# Changing a minibinder against CapF

The target was a bacterial protein containing the C-terminal domain of the capsular polysaccharide assembling protein CapF.

Target sequence: MIGVGNGMVWEQELMDKVIIEKIPYTRELPGAKRWKEERGTFVQIAYQEEMHHLALFEIRKRFSRGNHYHRKKEEIFYLFEGKIRAIFMDMDTLQRDEKILEEGDKIRIKAHCGHIFYGLEDTLVAEYSPQVFDPEDSYKINL

Starting binder sequence: KKAKVTIRDDGLVAEPFDPENKKESAKIAEEVLLDFLSPRGYISVTVEVDENNNVTPTFAPKPKQ

Backbone model:
């Protein structure tokens, strides 16, 4: 089991419902990982996780995506390329935070957490969820 | 049972996994997601489903020119 005990920070709780991780460069450790080969960077964005939904999308520079929360769904995002300003709001406490995220960052957003991603650069993102996709489980907000 | 794929102006492609047939959903996801990624320099998408129906997706770029 890999953890904080070896001096590396693999996960950070930004706020109660938002966990951010820089996916490590390794080939030998279990878990999500990246490794470099002559032809580029290979990325394993999740390792043996429950997953019922897997998608890819782009956020163009100066455009945004999100501005919603979910009542049931937890969403996990990984940034292949680019940079975003992510804004979060806990829908139960109304506490709010933000973070600049970039290549190699993985973000887990629990249910009842509003979020919006602003593209600071053209950004390529993977999204997955342990819940089955339900288009009705999306509630618009104004962040 | 039909797989759902959503393509938007922002480039979103989604493939829901059928909980009763997750390995088949994974094969569809590999194809659909690679179609989205290949113009962006990727050469493979592998979506492994283990004995416990847990998923491991791996993305690989094209060889350098």
């Amino acid at each position: 089991m890999i953890g904080v005990g070896n001096g590396m920070v693999w996960e950070q709780e930004l706020m109660d419902k938002v966990i951010i991780e820089k996916i490590p460069y390794t080939r030998e450790l279990p878990g999500a990982k990246r490794w470099k080969e002559e032809r580029g960077t290979f990325v394993q964005i999740a390792y043996q996780e429950e997953m019922h939904h897997l998608a890819l999308f782009e956020i163009r520079k100066r455009f945004s995506r999100g501005n919603h929360y979910h009542r049931k769904k937890e969403e996990i995002f990984y940034l292949f390329e680019g940079k975003i300003r992510a804004i979060f709001m806990d829908m139960d406490t109304l506490q709010r935070d933000e973070k600049i995220l970039e290549e190699g960052d993985k973000i887990r957003i629990k249910a009842h957490c509003g979020h919006i991603f602003y593209g600071l650069e053209d950004t390529l993102v993977a999204e997955y969820s342990p819940q089955v996709f339900d288009p009705e489980d999306s509630y618009k907000i104004n962040l | 049972k039909k797989a759902k794929v959503t393509i938007r102006d922002d480039g979103l492609v989604a493939e829901p996994f059928d909980p009763e047939n997750k390995k088949e959903s994974a094969k569809i996801a590999e194809e659909v997601l690679l179609d989205f990624l290949s113009p962006r320099g990727y050469i493979s998408v592998t979506v492994e489903v283990d004995e416990n129906n847990n998923v491991t997706p791996t993305f690989a770029p094209k060889p350098k020119q």

All structures and binding effects described here were predicted by computation, and none was measured experimentally.

## L12Y+P57I

In the starting binder, the first incumbent, Leu12 touched target Phe57 and Arg65. Binder Pro57 made a backbone hydrogen bond with target Ile45 and also lay against Ala46, Met51 and Leu54. The predicted effect of replacing them with tyrosine and isoleucine was neutral, so the incumbent stayed.

Tyr12 met target Ala55 and Phe57. Ile57 shifted its backbone bond to target Val43 and contacted Ile45 and Phe80. Gains and losses may have balanced.

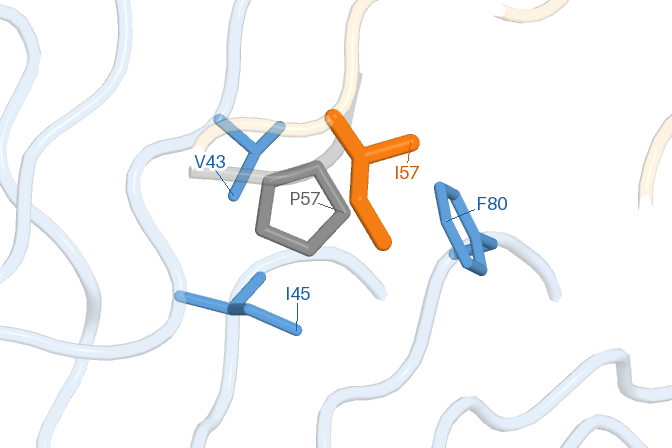
P57I is shown near target Val43, Ile45 and Phe80, with the old binder laid onto the new pose, the old side chain gray, the new one orange and target residues blue. In every panel, a dashed line is a polar contact in that particular model; the text counts only contacts that most of the models share.

## P61K

Binder Pro61, in the fourth strand, rested against target Thr41 and Phe42. With lysine there, predicted affinity increased, and this mutant became the incumbent.

Lys61 formed a backbone hydrogen bond with target Thr41 and a salt bridge with Glu81, which also gained a hydrogen bond from binder Tyr42. Proline has no backbone amide hydrogen to donate, so its removal probably extended the pairing between binder and target strands.

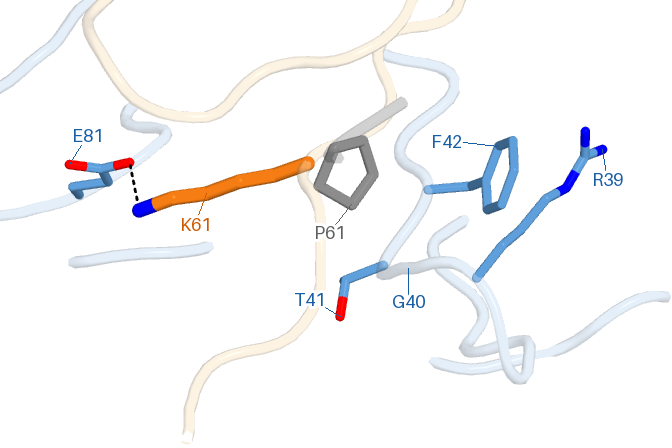
P61K is shown with target Arg39, Gly40, Thr41, Phe42 and Glu81.

## K61R

Arginine next replaced binder Lys61, the partner of target Thr41 and Glu81. The change was predicted to be harmless but no improvement, and lysine was kept.

Arg61 preserved both interactions, adding a salt bridge to target Glu103 and a hydrogen bond to the backbone of Phe80. These extra polar contacts may only have repaid the cost of displacing water.

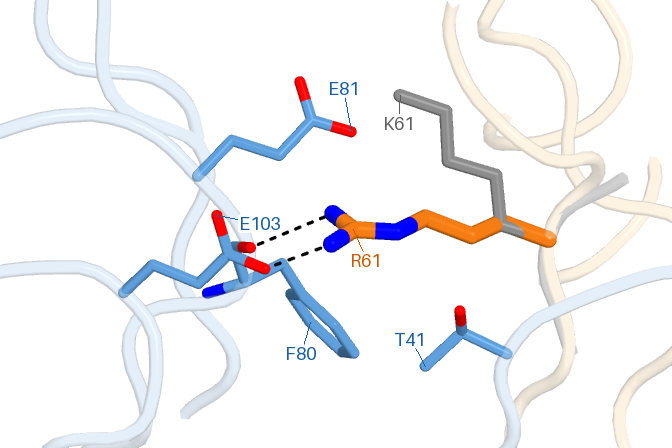
K61R appears beside target Thr41, Phe80, Glu81 and Glu103.

## F59D

Binder Phe59 sat among target Val43, Ile45, Leu56 and Phe80, its backbone bonded to Val43. Changing it to aspartate had a strongly negative predicted effect, and the incumbent stood.

The mutant could not be placed reliably on the target, so its contacts were unknown. The likely cause was the exchange of a large nonpolar ring for a short, charged side chain, which is costly to bury among hydrophobic residues.

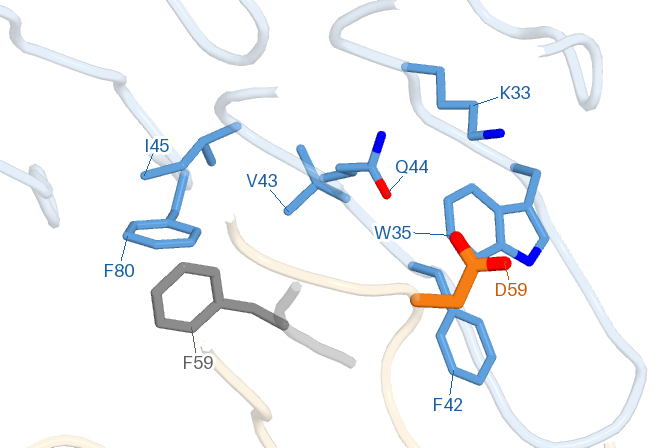
F59D, laid onto the earlier design's pose, is shown with target residues including Val43, Ile45 and Phe80.

## L12Y+E15V

In the incumbent's second strand, Leu12 contacted target Ala55, Phe57 and Arg65, while Glu15 paired through its backbone with target Leu54. Tyrosine and valine together were predicted to be helpful, and both were carried forward with Lys61.

Tyr12 lay against target Ala55 and Phe57, Val15 kept the backbone bond, and the backbone of binder Gly11 gained a hydrogen bond to target Arg65. Valine favors strands and may have steadied this one. L12Y had brought no gain alongside P57I, but neither change here was tested alone, so the credit belonged to the pair.

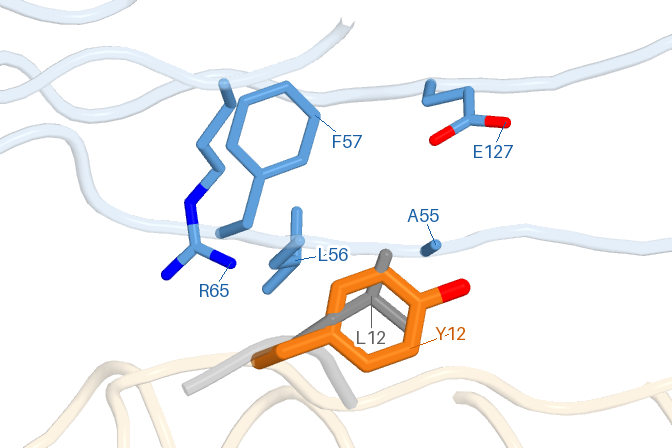
L12Y is shown among target Ala55, Leu56, Phe57, Arg65 and Glu127.

## N54T+T58W

Two changes fell in the binder's fourth strand, where Asn54 touched target Gln48 and Glu49, and Thr58 touched target Trp35 and Gln44. Predicted affinity was essentially unchanged, and neither was kept.

Thr54 had the same neighbors as asparagine, while Trp58 traded target Trp35 for Phe42. Binder Lys22 gained a salt bridge to target Glu50, but binder Phe59 lost contact with target Leu56. The added bulk seemed only to redistribute contacts.

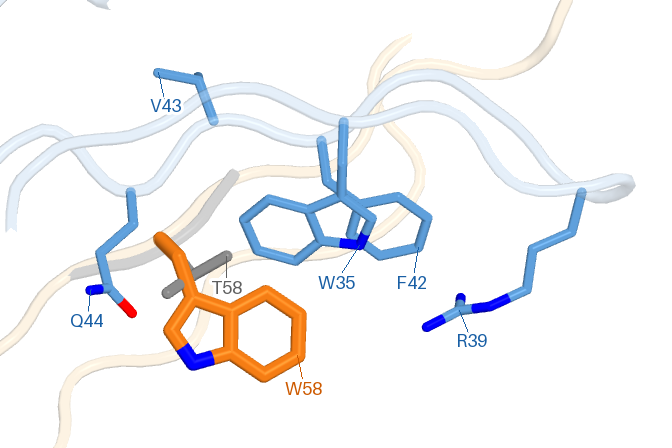
T58W appears with target residues including Trp35, Phe42 and Gln44.

## N54I

Binder Asn54, beside target Gln48 and Glu49, was changed on its own to isoleucine. The predicted effect was neutral, leaving the incumbent in place.

Ile54 touched only Gln48, and binder Val55 lost its backbone bonds to both target residues. New contacts from binder Phe17 to target His53 and from binder Lys22 to target Glu50 may have compensated.

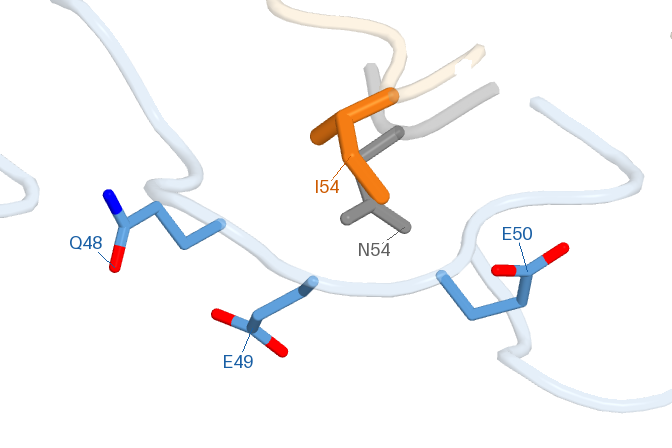
N54I is shown beside target Gln48, Glu49 and Glu50.

## R40Y

Arg40, in a binder loop, formed a salt bridge with target Glu58 and leaned on Leu124. Tyrosine left predicted affinity about where it was and was not adopted.

Tyr40 touched both residues and hydrogen-bonded to Glu58. Its ring and hydroxyl apparently stood in for arginine's long chain and polar tip, suggesting that the charge was dispensable.

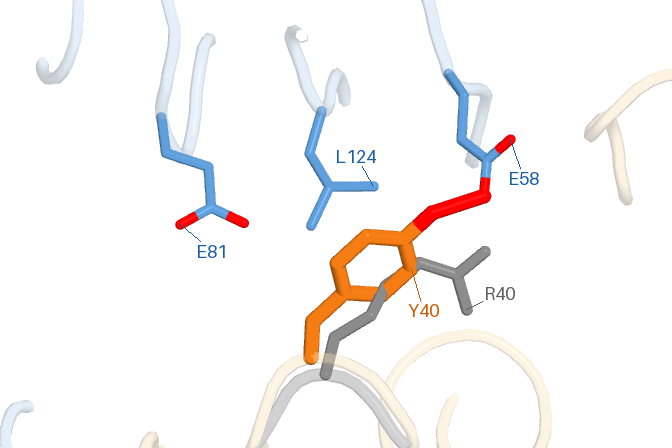
R40Y is shown with target Glu58, Glu81 and Leu124.

## N54Y+A60Y

Tyrosines replaced binder Asn54, next to target Gln48 and Glu49, and binder Ala60, which touched target Phe42. The pair was predicted to be harmless, without displacing the incumbent.

Tyr54 additionally reached target Glu50. Tyr60 spread over target Arg39, Gly40 and Phe42, hydrogen-bonding to the Arg39 backbone. Binder Thr58, however, lost target Trp35 and Gln44, perhaps cancelling the gains.

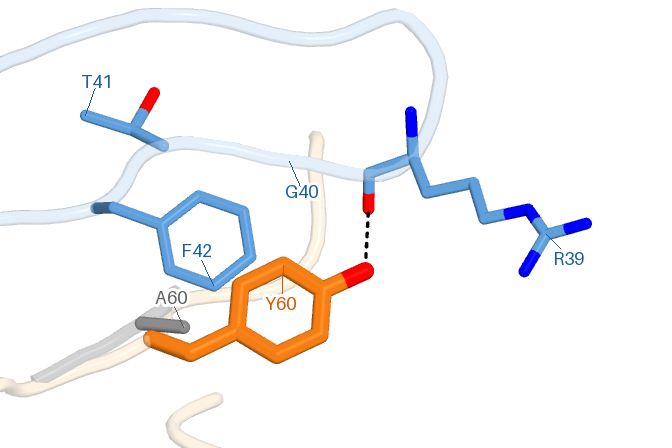
A60Y appears alongside target Arg39, Gly40, Thr41 and Phe42.

## A14S+D50Q

This mutant altered binder Ala14, which lay against target Ala55, and binder Asp50, which grazed target Gln48 from the third strand. Predicted affinity held steady, and the incumbent remained.

Ser14 kept the Ala55 contact, Gln50 settled against Gln48, and binder Asn54 gained a hydrogen bond to the Gln48 backbone. These polar adjustments were probably too modest to matter.

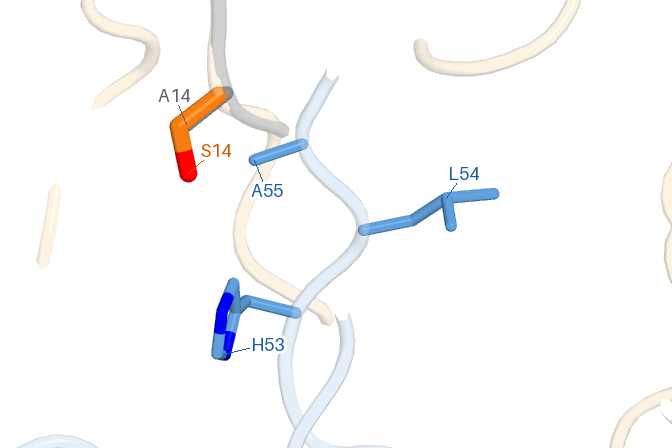
A14S is shown near target His53, Leu54 and Ala55.

## Y12M+F59L

Binder Tyr12 covered target Ala55 and Phe57, while binder Phe59 spanned target Val43, Ile45, Leu56 and Phe80. When methionine and leucine replaced them, predicted affinity decreased, and the mutant was set aside.

Met12 touched only Phe57, and binder Asp10 and Gly11 lost their backbone bonds to target Arg65. Leu59 kept its backbone bond, but its side chain reached only Phe80. Poorer filling of the hydrophobic patch would agree with the F59D result, although either change could have contributed.

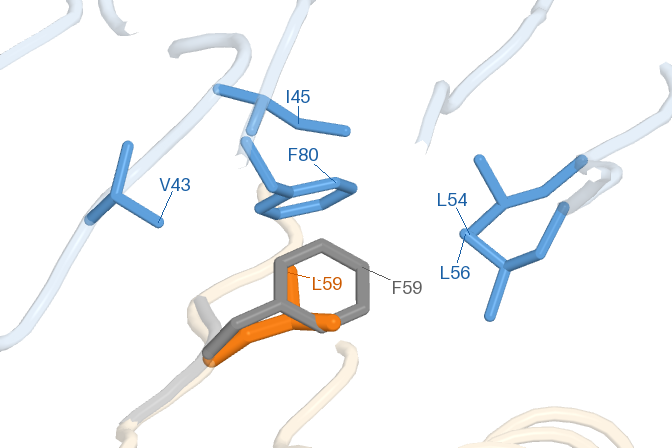
F59L is shown among target Val43, Ile45, Leu54, Leu56 and Phe80.

## K61I

Binder Lys61, with its backbone bond to target Thr41 and salt bridge to Glu81, became isoleucine. The predicted effect was neutral, so lysine stayed.

Ile61 lost the salt bridge but kept the backbone bond and rested against Thr41. Lysine, arginine and isoleucine thus fared alike, suggesting that their advantage over proline came mainly from the backbone bond they shared.

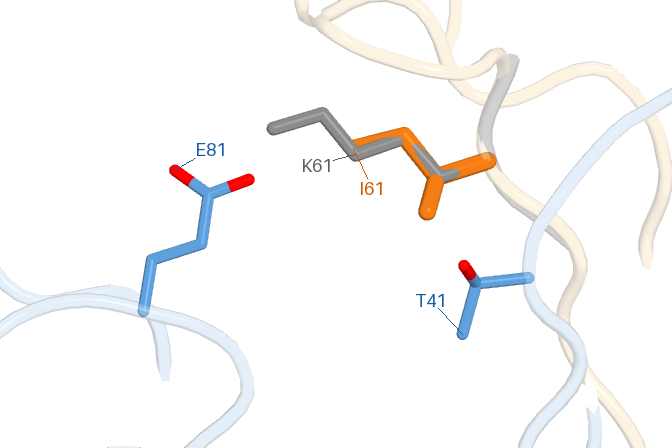
K61I appears with target Thr41 and Glu81.

## A14V

Valine replaced binder Ala14, the second-strand neighbor of target Ala55. This change was predicted to be neither helpful nor harmful and was not retained.

Val14 additionally reached target His53 and Phe133, while binder Gly11 lost its bond to target Arg65. As with serine, a small side chain seemed to fit without offering an advantage.

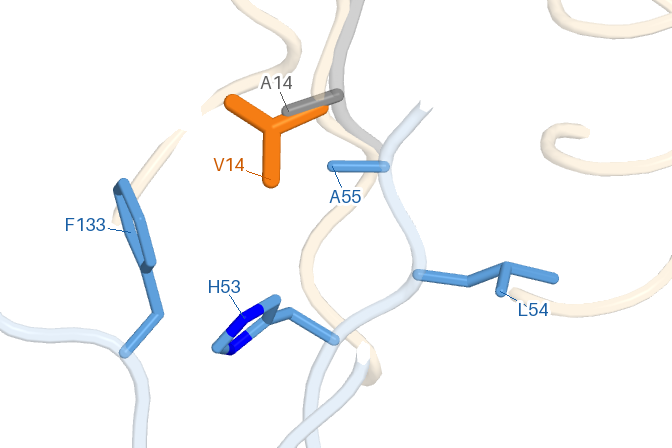
A14V is shown with target His53, Leu54, Ala55 and Phe133.

## N54R+K62E

Binder Asn54, against target Gln48 and Glu49, became arginine, and binder Lys62, a loop residue that only brushed target Arg39 and Gly40, became glutamate. Predicted affinity hardly moved, and the incumbent was kept.

Both new residues had the same neighbors as before. Position 62 was probably too peripheral for a charge reversal to register.

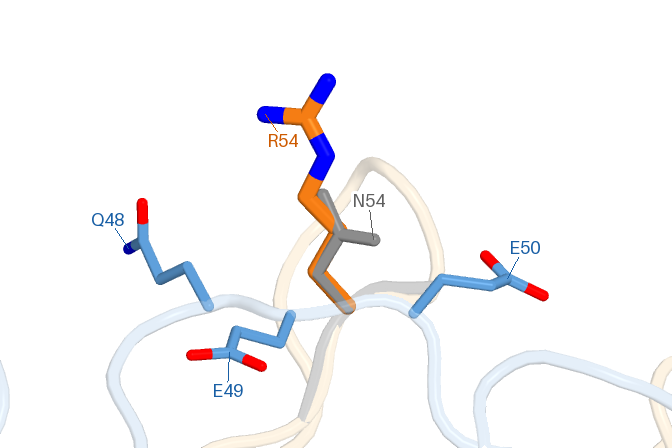
N54R is shown next to target Gln48, Glu49 and Glu50.

## I43H+N54R

Arginine again replaced binder Asn54 beside target Gln48 and Glu49, now with histidine replacing binder Ile43, which skimmed target Arg39 from the third strand. The predicted effect was neutral, and neither change advanced.

His43 lay against Arg39 and hydrogen-bonded to its backbone, while binder Arg54 and Lys22 formed salt bridges with target Glu50. The contacts did not explain the absence of a gain.

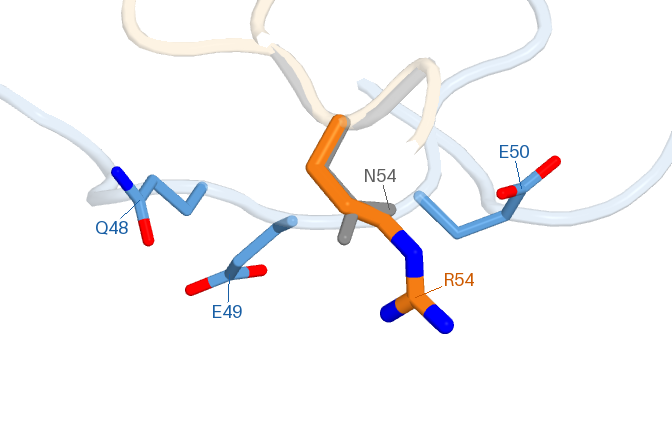
N54R appears with target Gln48, Glu49 and Glu50.

## F17W+R40L

Two binder loop residues were changed. Phe17 nestled against target Met51, His52 and Leu54, and Arg40 touched target Leu124 and formed a salt bridge with Glu58. Tryptophan and leucine together were predicted to be harmful, and the incumbent stood.

Trp17 kept a backbone bond to target His52 but traded Met51 for His53, and binder Lys22 lost its bond to the Met51 backbone. Leu40 touched only Leu124 and, unlike tyrosine, offered Glu58 no polar partner. Either disturbance could have caused the decline.

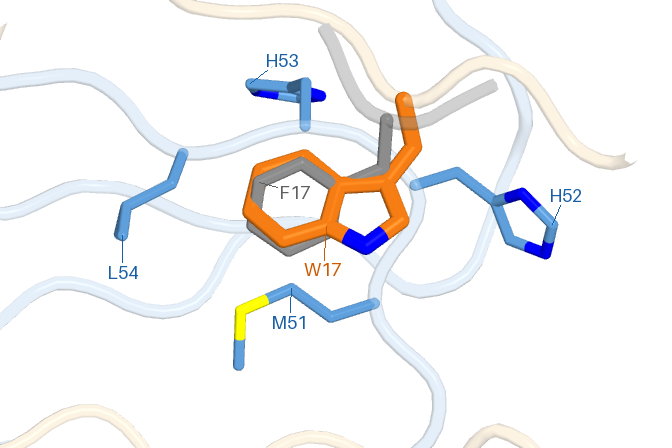
F17W is shown among target Met51, His52, His53 and Leu54.

## The overall best: L12Y+E15V+P61K

The last incumbent had a confidently modelled interface, and its predicted affinity was greatly increased over that of the start.

Final binder sequence: KKAKVTIRDDGYVAVPFDPENKKESAKIAEEVLLDFLSPRGYISVTVEVDENNNVTPTFAKKPKQ

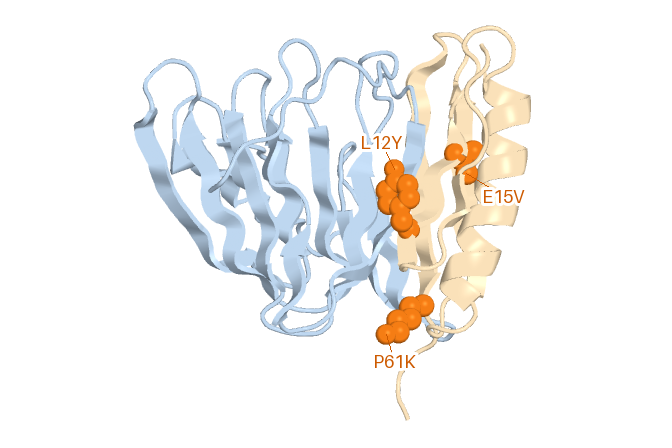
The whole final complex is shown with the target pale blue, the binder pale orange and the side chains changed by L12Y+E15V+P61K as orange spheres.

## What this target wants from a binder

The predictions favored a binder that paired its backbone with the target's along two stretches. Binder residues 11 to 17 ran beside target His52 to Glu58, and binder residues 55 to 61 beside target Thr41 to Glu49. Position 61 appeared to need a backbone hydrogen-bond donor, which lysine, arginine and isoleucine all supplied. Tyr12 and Val15 were favored as a pair.

Hydrophobic side chains complemented this pairing. Binder position 59 did best with phenylalanine against target Val43, Ile45, Leu56 and Phe80. The best designs also kept binder Phe17 against target Met51, and a residue at binder position 40 able to bond with target Glu58. Binder Leu33, Phe36 and Leu37 covered target Leu56, but were never varied.

The predictions argued most strongly against aspartate at position 59, and also against proline at 61 and the pairs Y12M+F59L and F17W+R40L. Position 54 tolerated varied side chains, and extra salt bridges or bulk around the site brought no predicted gain. What the predictions favored was extended backbone pairing beside a well-filled hydrophobic patch.